# Fitting an antibody to a bacteriophage HNH endonuclease

How can a binder cover oily side chains when charged and polar groups sit right beside them? This site on a bacteriophage HNH endonuclease poses that problem for an antibody Fv, since any polar group it buries needs a partner in place of water. All structures and binding outcomes here are computed predictions, with nothing measured experimentally.

Target: MTTEEVIEAIKTNKKYKIYKSREFRTLRLQVLKTFHYECQRCKESNKITPAVLVHHVQKVTKHPELAFEEFYIDKNGIKQRNLIPLCKECHEAIHHRYGFRPNQTKSEQNFINEERW

Starting antibody: VH: QVQLVQSGAEVKETGESLNISCKVSGNSSDLGLISWVRQMPGNGLEWMGRIYSSNSNINYRPSFQGHVTISADKSTSTAYLQWRSLKASDTAMYYCARAEEKELTPFQILLVLDIWGQGTMVTVSS VL: EIVMTQSPLTLPVTPGAPASISCRSSQSLVNSKGYQFLDWYLQKPGQSPQLLIYLASKRASGVPDRFSGSGSGTDFTLKISRVEAEDVGVYYCMQTIGNYDFGQGTRLEIK

Antibody residues are marked VH or VL and numbered sequentially along each chain. Each trial is compared with the template, the best design so far.

## The third loops of VH and VL

What happens with VH L111R and VL G98E? The pair is predicted to impair binding severely. VH Leu111 in CDR-H3 packs against target Lys79, while VL Gly98 in CDR-L3 grazes target Lys75 and Asn76. Arginine might repel that first lysine, but the variant cannot be placed reliably enough to tell.

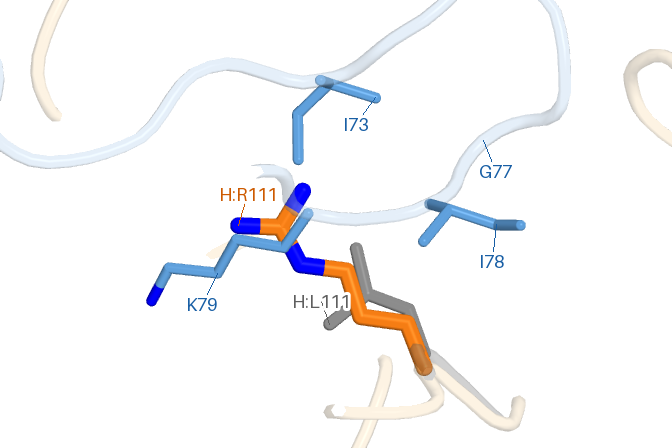
VH L111R overlaid on the template's pose near target Ile73 and Lys79, with the old side chain gray, the new one orange and target residues blue. Dashes in these pictures mark polar contacts in a single prediction; a bond that most other predictions lack is treated as absent in the text.

How does VH P106R fare with VL K33Q? It is predicted to improve binding greatly, and this variant becomes the template. VH Arg106 keeps proline's packing against target Phe35 and trades a backbone hydrogen bond to target Arg81 for a hydrogen bond to target Gln40. VL position 33 has no steady contact before or after, so arginine is the likelier contributor, though it is not tested alone.

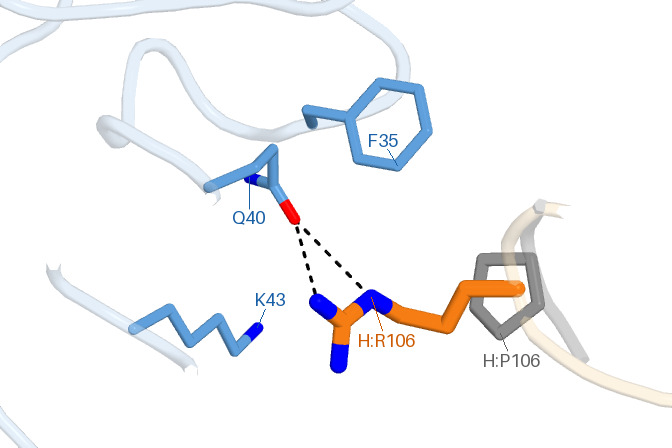
VH P106R beside target Phe35, Gln40 and Lys43.

What about VL I97Y/N99G? These changes are predicted to improve binding and are carried forward. Where VL Ile97 packs against target Asn76, tyrosine makes a backbone hydrogen bond. VL Gly99 newly brushes target Lys75, and VH Gln108 gains a hydrogen bond to target Gln80. Glycine's flexibility may help the loop settle.

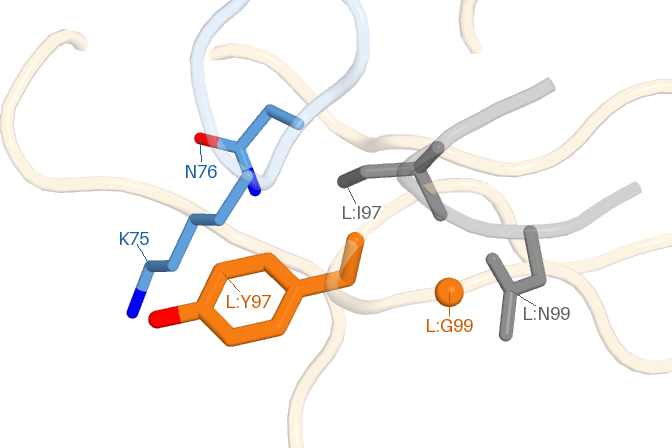
VL I97Y/N99G beside target Lys75 and Asn76.

## Around the target's strands

Does VH R50K/N55A make a difference? Predicted binding is about the same, so the template stays. In CDR-H2, VH position 50 loses faint contacts with target Ile73, Asp74 and Gly77, and VH position 55 stops packing against target Glu69. These contacts appear dispensable.

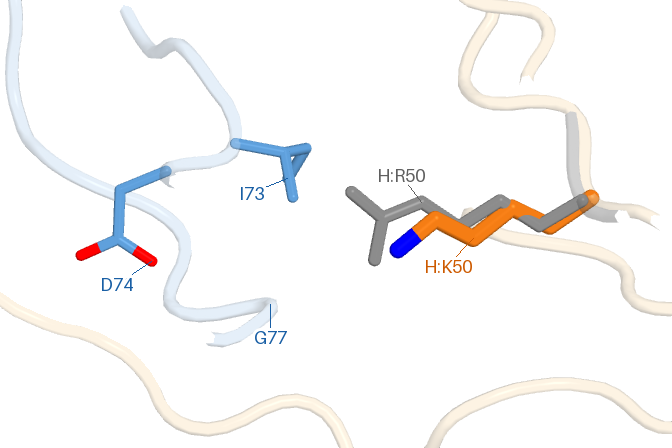
VH R50K near target Ile73, Asp74 and Gly77.

What follows from VL F37I/G98F? Together they are predicted to impair binding sharply. VL Phe37 in CDR-L1 lies against target Asn76 and Ile78, whereas isoleucine only grazes the latter. The ring added at VL position 98 finds no steady partner. VL Tyr97 loses its bond to target Asn76 and VH Gln108 its packing against target Ile78, suggesting that this patch loosens.

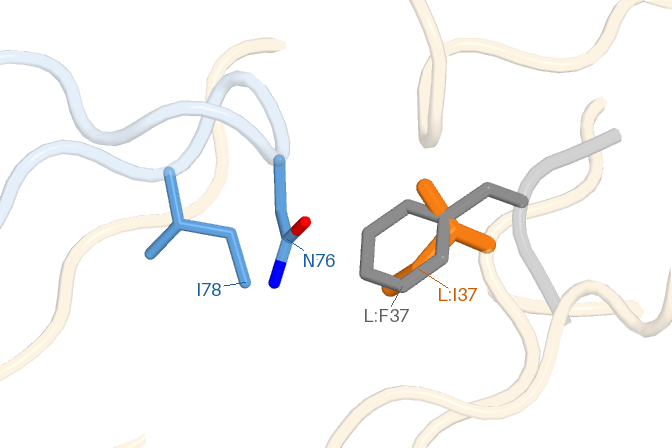
VL F37I beside target Asn76 and Ile78.

And VH E101D with VL N31D? This combination is predicted to impair binding greatly. The shorter VH Asp101 retains the salt bridge to target Lys79, but VL Asp31 loses a faint contact with target Asn76, and VH Phe107 stops packing against target Phe35. Keeping the charge pair is evidently not enough.

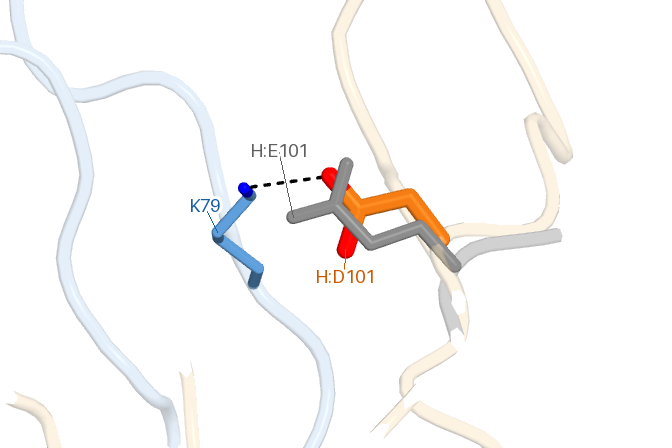
VH E101D beside target Lys79.

What do VH L33S and VL N31A do? They are predicted to impair binding severely. VH position 33 in CDR-H1 has no steady target contact either way, and VL Ala31 grazes target Asn76 just as asparagine does. The contacts do not explain the result.

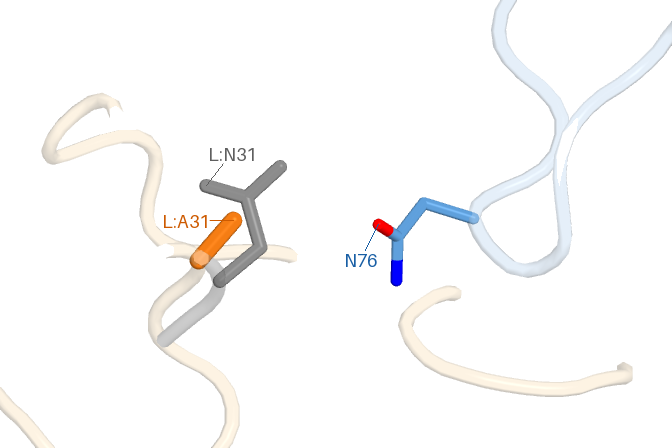
VL N31A near target Asn76, with the old binder overlaid on the new pose.

Where do VH L111D and VL Y97R lead? The variant is predicted to impair binding heavily. In the template, VH Leu111 rests against target Ile73 and Lys79, and VL Tyr97 bonds to target Asn76. No reliable pose emerges for the variant, but burying aspartate in leucine's place could be costly even beside a lysine.

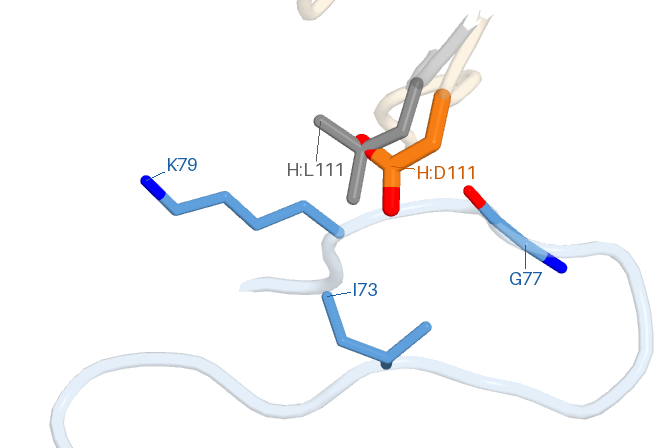
VH L111D overlaid on the template's pose near target Ile73, Gly77 and Lys79.

How about VH E101Q with VL T96I? These changes are predicted to impair binding. Neutral VH Gln101 reduces the salt bridge with target Lys79 to a hydrogen bond, a plausible cost, and VH Phe107 again loses target Phe35. VL Ile96 keeps threonine's light contacts with target Lys75, Asn76 and Gly77.

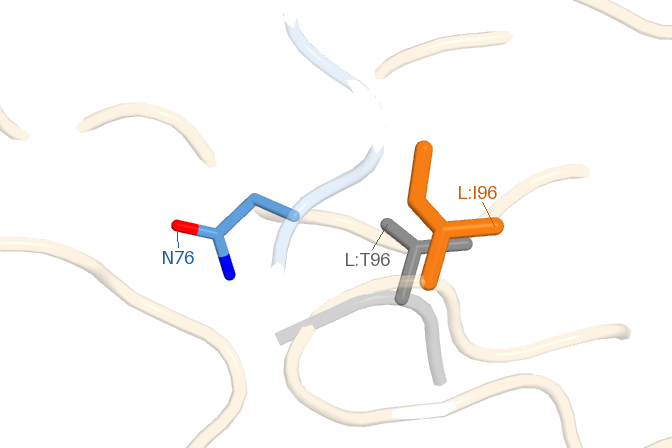
VL T96I near target Asn76.

## Where CDR-H3 meets strands and helices

What comes of VH I109W and VL G98R? The pair is predicted to improve binding and enters the template. VH Trp109 preserves the backbone hydrogen bond and packing with target Lys79, and its broad ring also reaches target Phe71 and Arg81. VH Glu101 gains packing against target Lys79, while VH Gln108 loses target Ile78. VL Arg98 sits near the like charge of target Lys75, so tryptophan seems the likelier source of the gain.

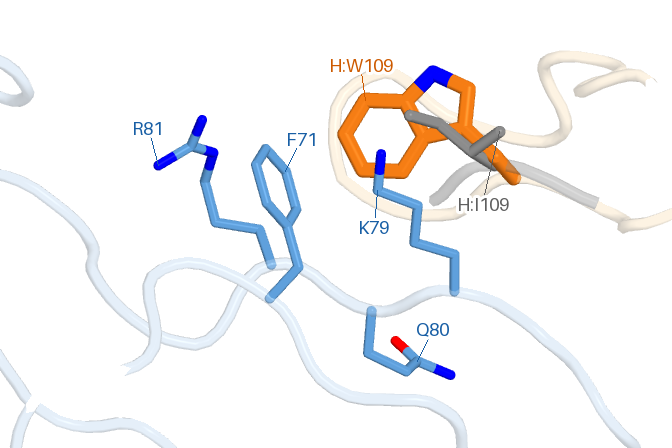
VH I109W among target Phe71, Lys79, Gln80 and Arg81.

What is the effect of VH R106E with VL Y97V? It is predicted to impair binding sharply. In the current template, VH Arg106 hydrogen-bonds to both the side chain and backbone of target Gln40 and forms a salt bridge with target Glu44. Glutamate pairs with target Lys43 instead, apparently a poor exchange. VL Val97 keeps its backbone bond to target Asn76 but loses the packing there, and VH Phe107 loses target Ile84.

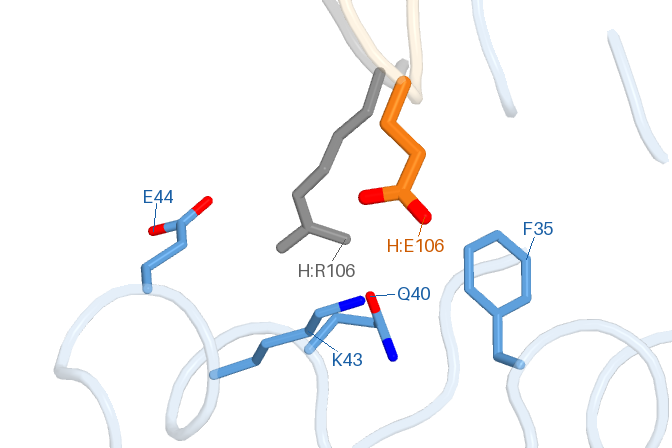
VH R106E near target Gln40, Lys43 and Glu44.

How do VH F107L and VL Y97N compare with the template? They are predicted to impair binding. VH Phe107 nestles among target Phe35, Gln40, Arg81, Ile84 and Phe111. Leucine keeps the backbone bond to target Arg81 but packs only there and against target Phe35, probably underfilling the space. VL Asn97 loses packing against target Asn76, and VH Arg106 loses its salt bridge.

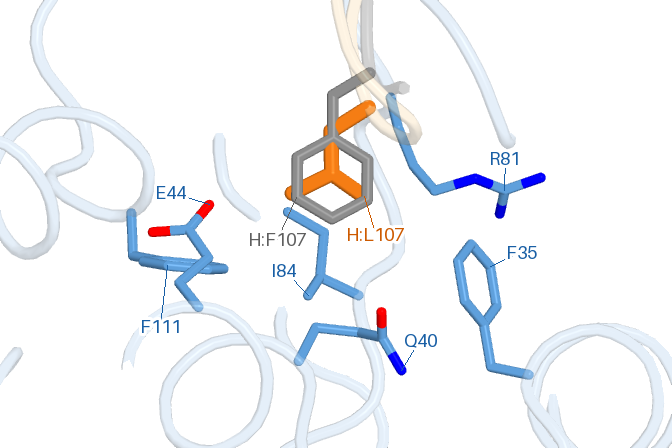
VH F107L among target Phe35, Arg81, Ile84 and Phe111.

What does VH R50M/R106S bring? It is predicted to impair binding greatly. VH Met50 still brushes target Ile73 and Gly77, but short VH Ser106 loses all steady contact. Since the contacts of VH position 50 seemed dispensable earlier, the missing bonds to target Gln40 and Glu44 are the likelier cause.

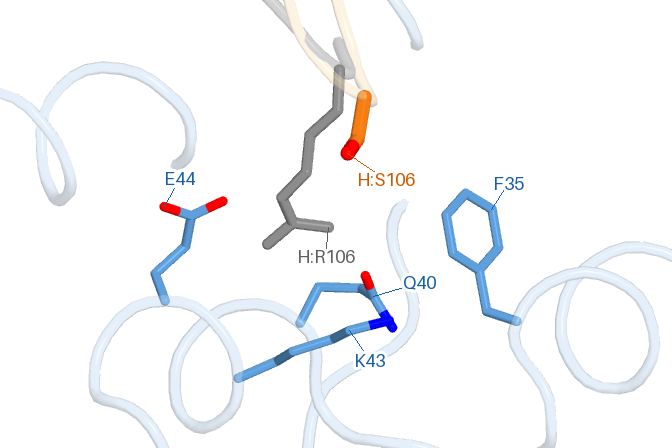
VH R106S near target Phe35, Gln40 and Glu44.

And VH F107R with VL N31V? These are predicted to impair binding severely. VH Arg107 gains a salt bridge to target Glu44 and keeps its backbone bond, but packs only against target Ile84. VL Val31 loses the hydrogen bond that asparagine now makes to target Asn76. The pose shifts, and the new charge pair seems unable to make up for the losses.

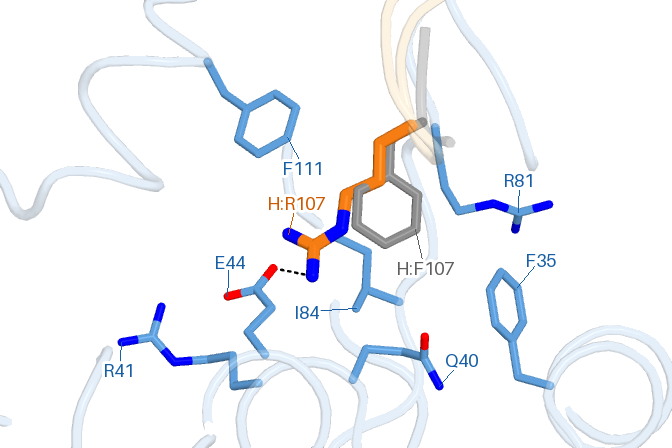
VH F107R among target Phe35, Glu44, Arg81 and Ile84.

## CDR-H3 and its neighboring loops

What happens with VL F37R/Y97K? Predicted binding is essentially unchanged, and the template is retained. VL Arg37 exchanges ring packing for a hydrogen bond to the backbone of target Asn76. That may offset two losses, since VL Lys97 only grazes the target and VL Asn31 loses its hydrogen bond.

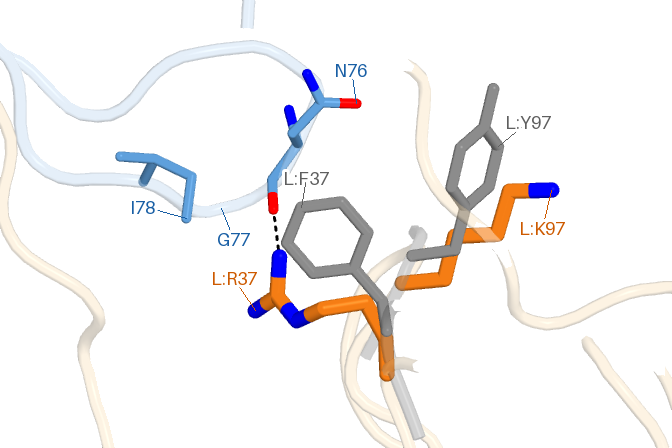
VL F37R/Y97K beside target Asn76, Gly77 and Ile78.

How does VH Y52S/E101Y fare? It is predicted to impair binding. VH Ser52 loses tyrosine's packing against target Ile73, and VH Tyr101 touches target Lys79 without pairing with its charge. VH Leu111 gains a backbone bond to target Gly77 but leaves target Lys79. The new contacts apparently fall short of the old.

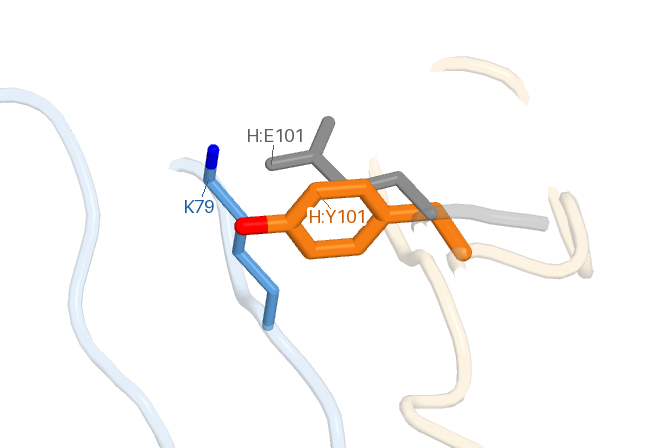
VH E101Y beside target Lys79.

What about VH R106K/L111E? The two are predicted to impair binding greatly. VH Lys106 keeps a hydrogen bond to target Gln40 but loses the salt bridge and sits near positively charged target Lys43. VH Glu111 still packs against target Ile73 and Lys79 and adds a backbone bond to target Gly77, though burying its charge may be costly.

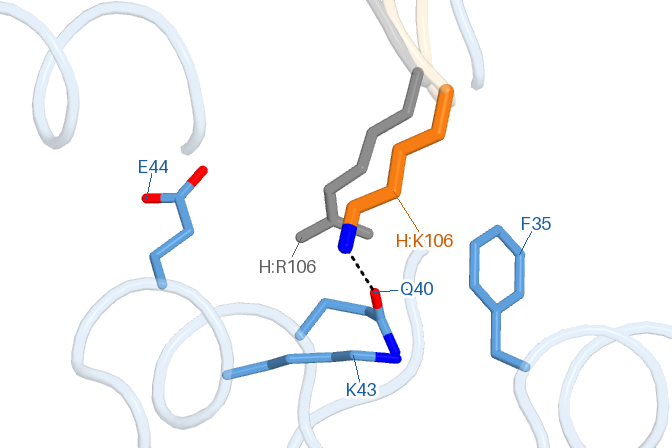
VH R106K near target Gln40, Lys43 and Glu44.

## The whole interface

The best design carries VH P106R/I109W and VL K33Q/I97Y/G98R/N99G. Together these changes are predicted to improve binding greatly over the start, with a confidently modelled interface.

Final antibody: VH: QVQLVQSGAEVKETGESLNISCKVSGNSSDLGLISWVRQMPGNGLEWMGRIYSSNSNINYRPSFQGHVTISADKSTSTAYLQWRSLKASDTAMYYCARAEEKELTRFQWLLVLDIWGQGTMVTVSS VL: EIVMTQSPLTLPVTPGAPASISCRSSQSLVNSQGYQFLDWYLQKPGQSPQLLIYLASKRASGVPDRFSGSGSGTDFTLKISRVEAEDVGVYYCMQTYRGYDFGQGTRLEIK

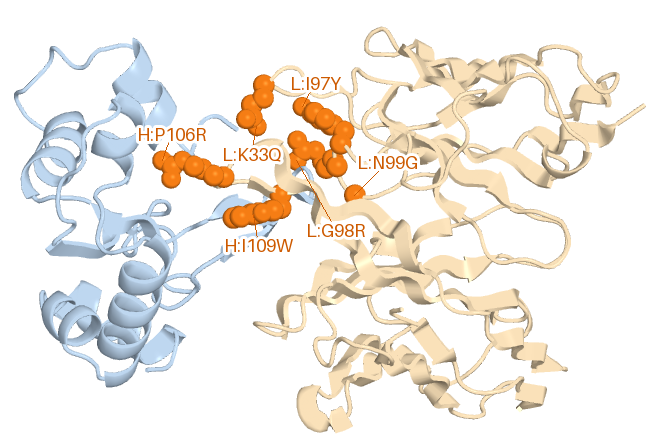
The final complex, with the target pale blue, the binder pale orange and side chains that differ from the start as orange spheres.

What does this target want from a binder? Because the changes come in pairs, preferences at single positions are inferences. The predictions favor a CDR-H3 that bonds backbone to backbone with target Lys79 and Arg81 and spreads aromatic rings beside them, using VH Phe107 and Trp109. They also favor VH Arg106 reaching target Gln40 and Glu44, VH Glu101 pairing with target Lys79, and nonpolar VH Leu111 alongside.

Around target Asn76, the predictions favor keeping VL Asn31, while VL Phe37 and Tyr97 can give way together to arginine and lysine. They argue against a charge at VH position 111, a smaller or charged residue at VH position 107, and even conservative replacements for VH Glu101 or Arg106.